# Designing a minibinder for a cupin type-2 domain-containing protein

The target is a cupin type-2 domain-containing protein.

Target sequence: MKPINVKEKFKSFKAQWSPHQIAVVDNMQVLLAKLKDEFVWHKHEQEDELFFVQKGTLEMHFRDSIEIVNQGEIIVVPKGVEHCPKTQNGEEVHVLLFEKLDTKHTGNVIDKKTKTHYPKI

Starting minibinder sequence: VIFISEEELDEASARVFALVKEASRARERGDDARFDEVRARVLREAEALFERGEKDEETALFLGLLPSRPGGARDADYERFVARVESR

Predicted structure:
């Protein structure tokens, strides 16, 4: 198995808000995403989600707080916690995401389906 | 993660994303009536997707988009819909 250079993988795509899978670890996946401006408020009922900032500064908005996540820092958004990721001043922010690969459970279709259709790079 | 670019959204998803943005704006300005109206529409869109069948997993994703009520109030309509989806 060869090492994955995360900085080089970011060079392989341009699309913002478009997660790209770089690895699978057991039942977890490692995604890269480029973020700019803001997304919508949302939550993931069945999964925690780790953000690891690779470049720039992420503003993670929670209903009761704003957490500034600098390059080299992580934040874990627990399941059920409503959040809205934002960036400032037109800065493109690069993040590594770590989350369940497939959240589907037998008889429980509410689970957020891990997007197995992410582009692999 | 539910990240998706707006140009990749299908029509139903695009409607839900627009409603979530409007609910956020209504909440920020304290417009409770508009927030409640828009939130009810998000739930109806998720229900419509669920009734269409094959997109059950996408329906669950759109429930993650349903804005929470301010103050942490119990969300009976969300809980009823979750129970319907889980019984299928």
């Amino acid at each position: 198995m060869k090492p994955i250079n995360v900085k080089e993988k970011f060079k392989s795509f341009k699309a913002q808000w478009s997660p790209h899978q770089i690895a699978v670890v057991d039942n977890m996946q490692v995604l890269l995403a480029k973020l700019k401006d803001e997304f919508v408020w949302h939550k993931h009922e069945q999964e925690d989600e780790l953000f690891f900032v690779q470049k720039g500064t992420l503003e993670m908005h929670f209903r009761d707080s704003i957490e500034i996540v600098n390059q080299g820092e992580i934040i874990v958004v627990p399941k059920g916690v409503e959040h809205c990721p934002k960036t400032q001043n037109g800065e493109e922010v690069h993040v590594l995401l770590f989350e369940k690969l497939d959240t589907k459970h037998t008889g429980n279709v509410i689970d957020k389906k891990t997007k197995t259709h992410y582009p692999k790079i | 993660v539910i990240f998706i670019s707006e140009e990749e959204l299908d029509e139903a998803s695009a409607r839900v994303f627009a409603l979530v943005k409007e609910a956020s704006r209504a909440r920020e300005r304290g417009d409770d009536a508009r927030f409640d109206e828009v939130r009810a529409r998000v739930l109806r869109e998720a229900e419509a997707l669920f009734e269409r069948g094959e997109k059950d997993e996408e329906t669950a994703l759109f429930l993650g988009l349903l804005p929470s009520r301010p103050g942490g109030a119990r969300d009976a309509d969300y809980e009823r819909f979750v129970a319907r989806v889980e019984s299928r």

All structures and binding effects described here are computed estimates that only experiments could confirm.

## The binder's helices

The first variant carries E86A, in helix 4 of the binder, where the glutamate makes no steady contact with the target. The mutation is predicted to enhance affinity greatly, and the variant becomes the current lead. A86 packs against target V109, and the pose shifts: binder F3 trades target L97 for A33, while binder S5 gains contacts with target Q16 and S18. A small nonpolar side chain probably suits the neighbouring valine better than a charged one.

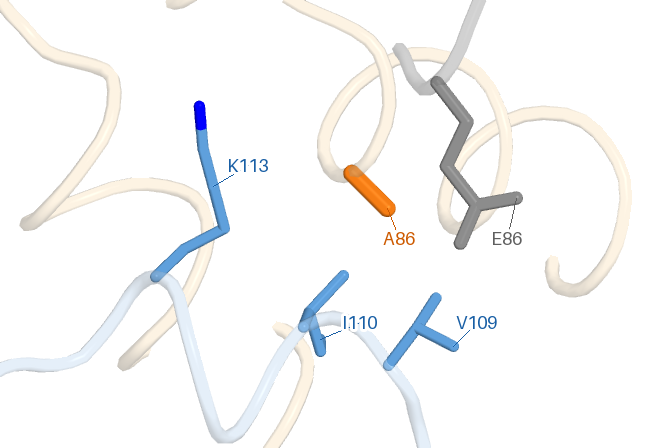
E86A near target V109, I110 and K113, with the old binder laid onto the new pose, the old side chain in gray, the new one in orange and target residues in blue. These views use one predicted model apiece and draw its polar contacts as dashes; the discussion ignores those that don't recur across predictions.

E28A, in helix 1, removes a glutamate that hydrogen-bonds to and packs against target W41, forms a salt bridge with target K86 and lies near the like charge of target E38. The modelled complex is about as tight as that of the current lead, which stays in place. The alanine only grazes target W41 and R63. The lost attractions may be offset by relief from charge repulsion.

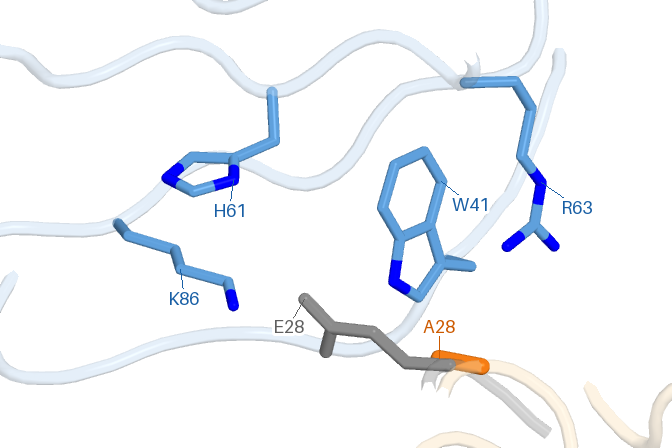
E28A with target W41, H61, R63 and K86.

## The N-terminal loop and helix 1

S5T changes a binder loop serine that hydrogen-bonds to the backbone of target Q16, pairs backbone to backbone with W17 and packs against S18. With this mutation, the binder is predicted to bind far less tightly. T5 makes only faint contact with Q16 and W17. Threonine keeps the hydroxyl, but its extra methyl group may prevent the loop from lying close to the target.

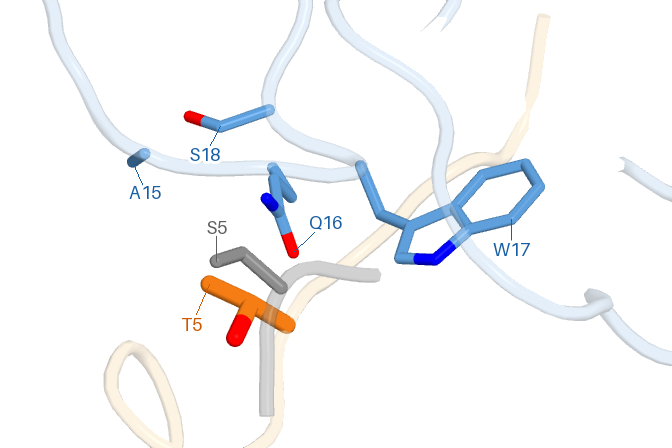
S5T with target A15, Q16, W17 and S18.

Consider F3I, in the same loop. The binder's phenylalanine sits in a hydrophobic pocket formed by target W17, P19, A33, L35, F39, F51 and P85. The mutation hurts predicted binding severely, and no reliable pose emerges. Isoleucine is also hydrophobic, but its shorter, branched side chain probably cannot fill the space of a flat ring.

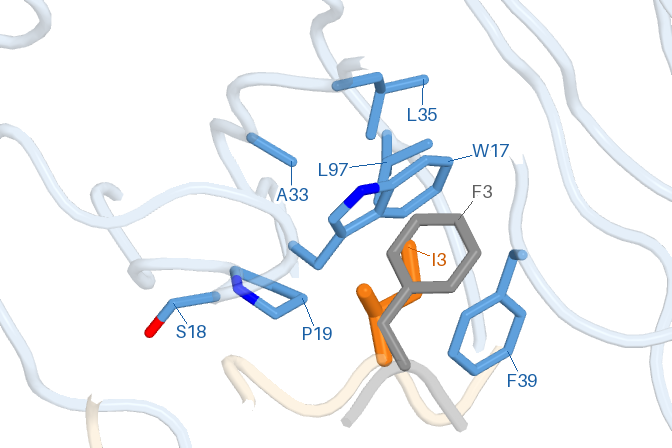
F3I with target residues including W17, P19, L35 and F39.

The next variant combines E8P and Y78H. Binder E8, in the N-terminal loop, packs against target A15 and hydrogen-bonds to S18, while binder Y78, in helix 4, just brushes target N108. The pair is predicted to be strongly affinity-reducing. Neither new residue holds a steady contact, and binder E7 loses target A15. Proline removes a hydrogen-bonding side chain and constrains the backbone, a plausible cause, although the two effects cannot be separated.

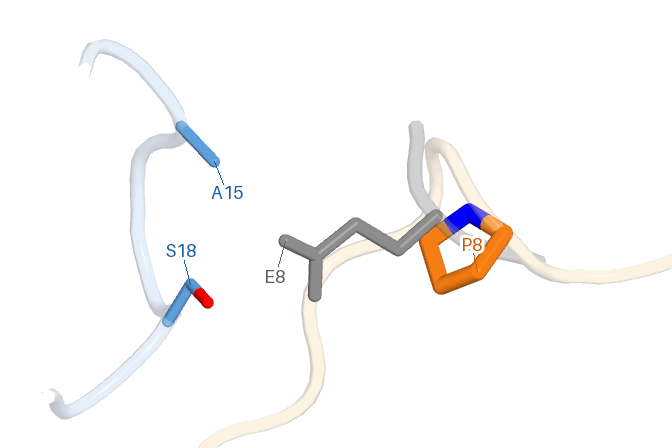
E8P with target A15 and S18.

S24L replaces a helix 1 serine that packs against target V40 and hydrogen-bonds to the backbone of W41. The complex is computed to be much weaker than that of the current lead, and the binder cannot be placed with confidence. Leucine has no hydroxyl to offer and may be too bulky for this close approach.

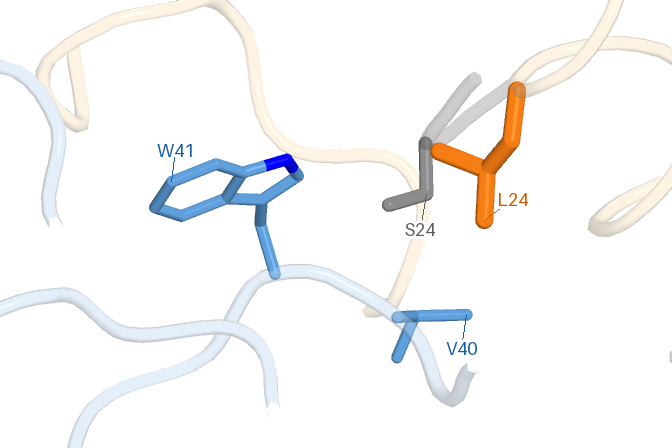
S24L with target V40 and W41.

E8D shortens the binder glutamate that touches target A15 and hydrogen-bonds to S18. With this mutation, the binder is expected to bind less tightly. D8 scarcely reaches S18 and no longer packs against A15. Since the charge is unchanged, the position appears to depend on side-chain reach.

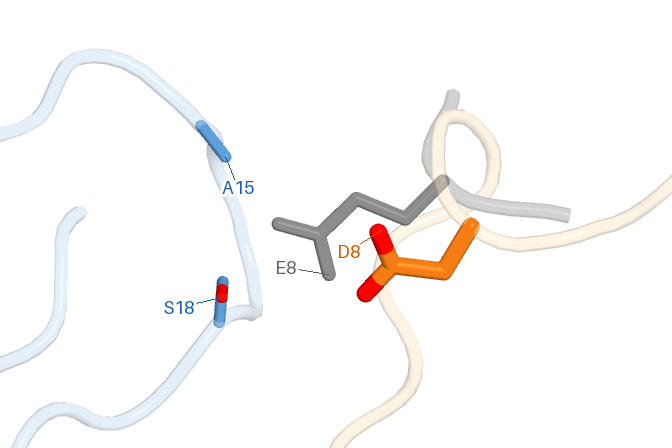
E8D with target A15 and S18.

Now take F3M, which replaces the binder's ring in the pocket around target W17, L35 and F51. It does great harm to predicted binding and yields no dependable pose. Methionine is nonpolar and flexible enough to adapt to many cavities, so the result suggests that this pocket favours a broad, rigid side chain.

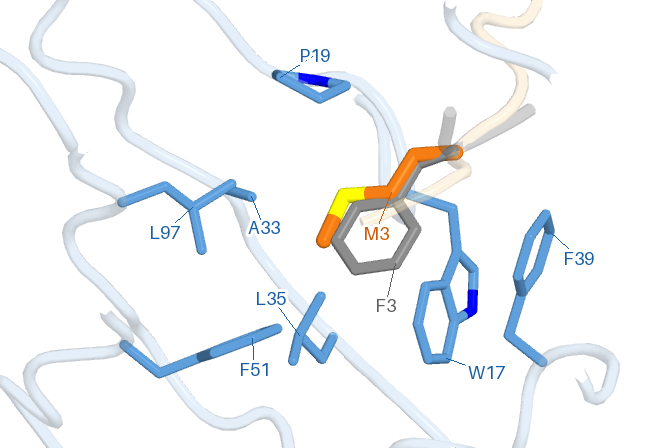
F3M with target residues including W17, L35, F39 and F51.

F3E and S24I together alter the binder's pocket-filling phenylalanine and the serine that meets target V40 and W41. The predicted effect is a large loss of affinity, with no well-defined pose. Either could be responsible: glutamate would bring a charge into hydrophobic surroundings, and isoleucine, like leucine, adds bulk while removing the hydroxyl.

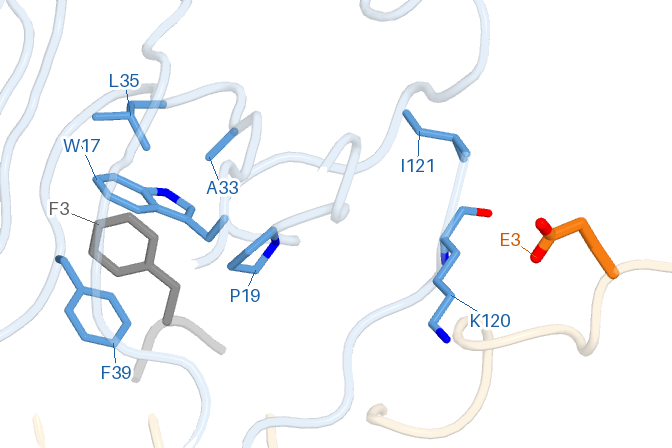
F3E with target residues including W17, P19, L35 and F39, the variant laid onto the earlier design's pose.

Another variant pairs F3W with R27H. Binder F3 occupies the pocket, and binder R27, in helix 1, lies near the like charge of target R63. The modelled complex is about as tight as that of the current lead, so neither mutation is kept. W3 retains most pocket contacts, exchanging target P85 for L97, though binder S5 loses its backbone bond to W17. H27 packs against target W41, R63 and E82 and hydrogen-bonds to E82. The pocket seems to accept another aromatic ring, but a gain at one position could be masking a loss at the other.

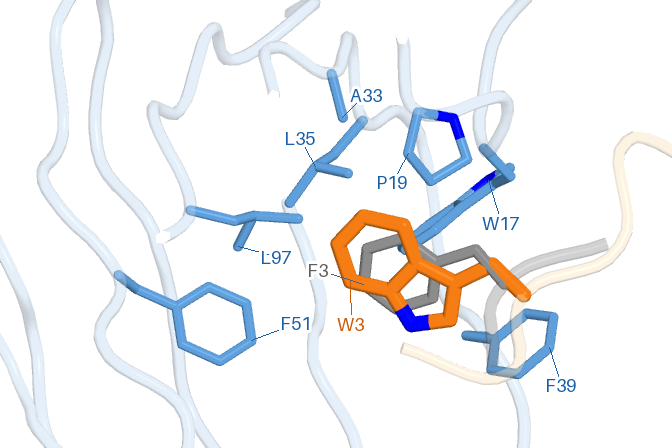
F3W with target residues including W17, L35, F51 and L97.

E8H and S24K replace the binder glutamate at target A15 and S18 and the serine at target V40 and W41. With both, the binder is predicted to bind much less tightly. H8 is left with marginal contacts, whereas K24 keeps those the serine made. Binder E28 loses its hydrogen bond to target W41 and gains a salt bridge with R63. The loosened loop and the longer side chain at position 24 may each contribute.

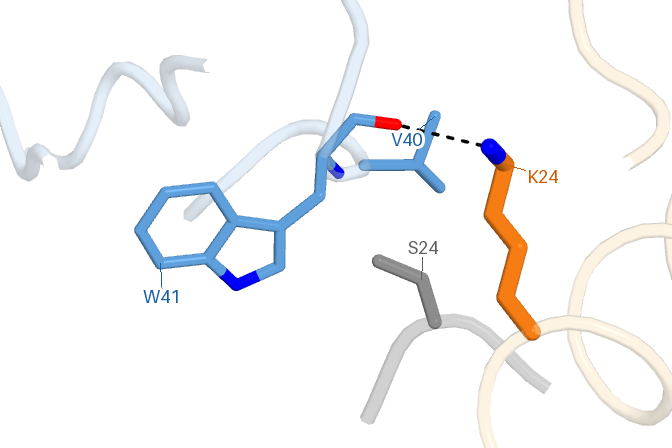
S24K with target V40 and W41.

Consider F3R with V82Y, which change the binder's pocket residue and a helix 4 valine that packs against target I110. Together they sharply weaken predicted binding and leave the pose uncertain. Burying arginine's charge would be costly, and tyrosine may crowd I110, but this variant isolates neither effect.

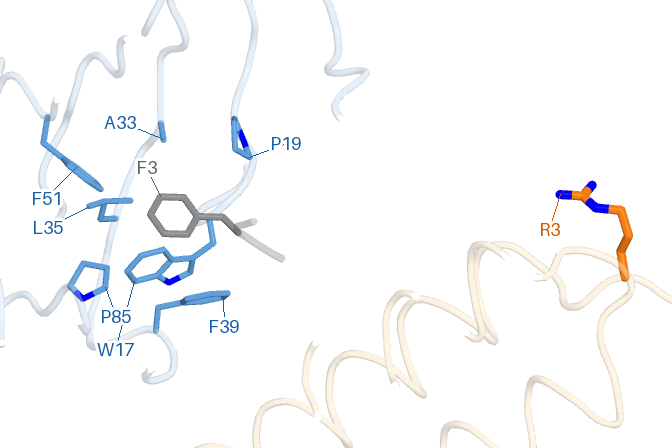
F3R with target residues including W17, L35, F39 and F51, the variant laid onto the earlier design's pose.

## Helix 3, helix 1 and the pocket

A60V enlarges a helix 3 alanine that packs against target I110 and K113. The mutation is predicted to be roughly affinity-neutral and is not carried forward. V60 touches K113 and T114, while both this position and binder L63 lose I110. The surface seems to accommodate the extra bulk by exchanging one contact for another.

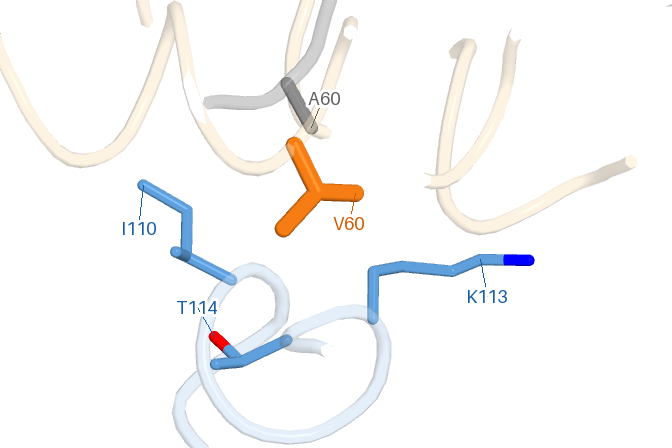
A60V with target I110, K113 and T114.

F17L replaces a helix 1 phenylalanine that rests against target F39. The complex is computed to be weaker than that of the current lead. L17 makes no steady contact, binder S24 loses target V40 and W41, and binder F3 loses A33. The larger ring probably helps seat helix 1 against the target.

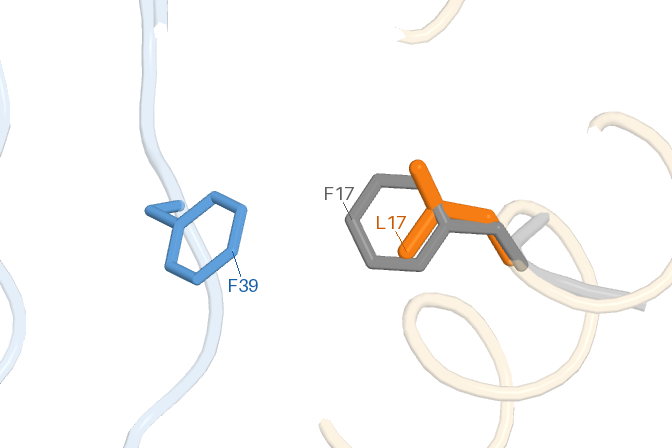
F17L with target F39.

F17M and S24D change that same binder ring at target F39 along with the serine at V40 and W41. With this pair, the binder is expected to bind far less tightly. M17 packs against F39 and V40, and D24 hydrogen-bonds to W41 and forms a salt bridge with target R63. However, the pose shifts, and binder S5 loses its contacts with target Q16 and S18. Attractive local contacts may therefore come at the expense of the overall fit, though it is unclear which mutation is responsible.

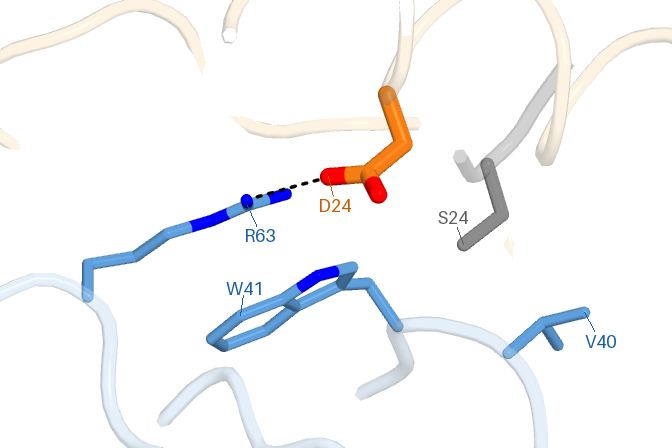
S24D with target V40, W41 and R63.

Now take F3K, which substitutes lysine for the binder ring enclosed by target W17, L35, F39 and their neighbours. Predicted binding suffers greatly, and no trustworthy pose is found. Lysine probably fits poorly on two counts, lacking a ring and carrying a charge into a nonpolar pocket.

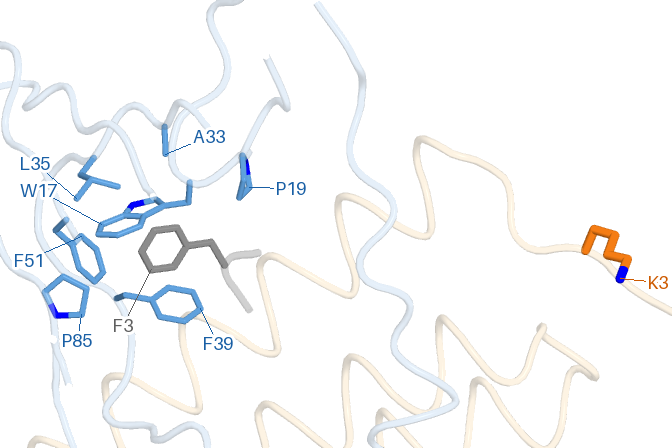
F3K with target residues including W17, L35, F39 and F51, the variant laid onto the earlier design's pose.

L65D replaces a helix 3 leucine that packs against target F39, V40 and H42. The computed effect on affinity is about neutral, and the current lead stands. D65 has no steady contact, but the pose shifts so that binder I2 and I4 pack against F39. These loop contacts may compensate for the missing leucine.

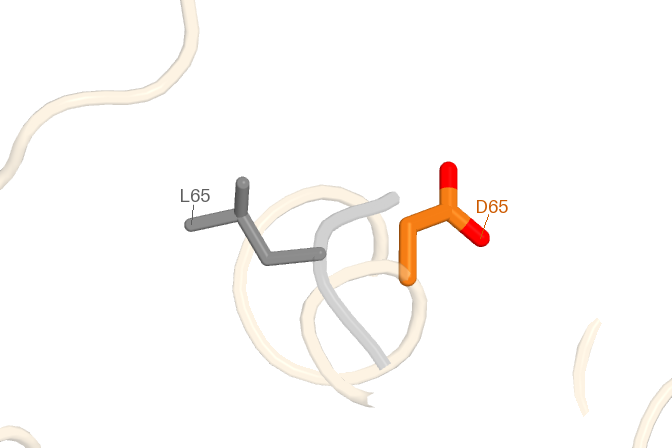
L65D, with the old binder laid onto the new pose and no target residue close enough to be drawn.

## Around target V109 and R63

A86K changes the helix 4 alanine that packs against target V109. The modelled complex is much weaker than that of the current lead. Lysine makes no steady contact, and the pose shifts, undoing the contacts that binder F3 and S5 gained with E86A. Since glutamate and lysine both fare far worse than alanine, a long charged side chain of either sign seems unsuitable here.

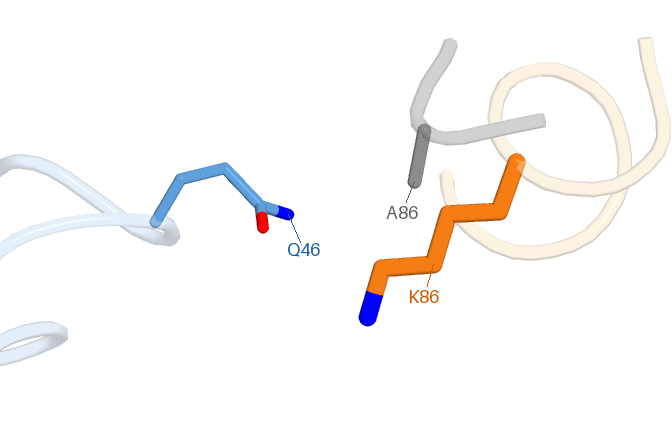
A86K with target Q46, the old binder laid onto the new pose.

R27E and E54D alter the helix 1 arginine that lies near target R63 and a binder loop glutamate with no steady target contact. With both mutations, the binder is predicted to bind more tightly, and this variant becomes the current lead. E27 forms a salt bridge with R63, while D54 still makes no steady contact. Turning repulsion into attraction is the likeliest explanation, although neither mutation is tested alone.

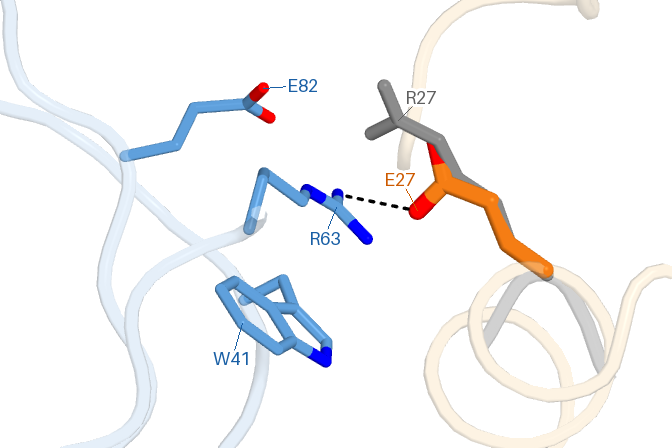
R27E with target W41, R63 and E82.

## The complete interface

The best design overall carries E86A, R27E and E54D. It has a confidently modelled interface and is predicted to bind far more tightly than the starting design.

Final sequence: VIFISEEELDEASARVFALVKEASRAEERGDDARFDEVRARVLREAEALFERGDKDEETALFLGLLPSRPGGARDADYERFVARVASR

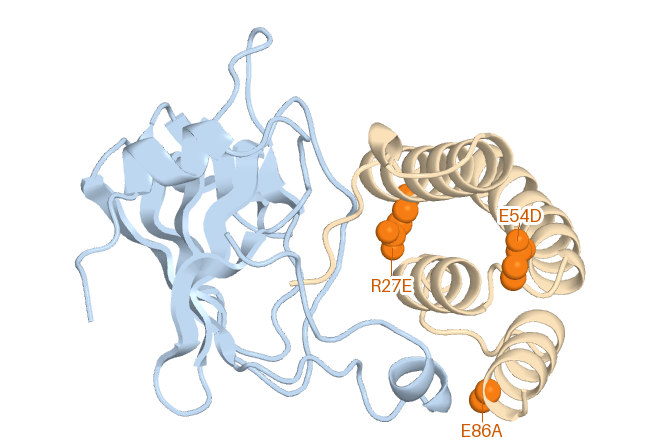
The final complex, with the target in pale blue, the binder in pale orange and the side chains that differ from the start as orange spheres.

The predictions favour a binder anchored by its N-terminal loop, with an aromatic ring at position 3 in the pocket around target W17, L35, F39 and F51. Phenylalanine suits it and tryptophan may be tolerated, whereas every variant with an aliphatic or charged residue there loses its defined pose. Along target A15 to S18, the models prefer a compact serine at binder position 5 and the reach of glutamate at position 8.

In helix 1, the predictions favour phenylalanine at position 17 against target F39 and serine at position 24 against V40 and W41. Every variant with a larger residue at position 24 fares much worse, though only leucine is tested alone. An acidic residue at position 27 appears to complement target R63. In helix 4, position 86 is best served by a small nonpolar residue beside target V109, with long charged side chains avoided. Binder positions 28, 60 and 65 also touch the target, but each accepts the substitution tried with little change in predicted affinity.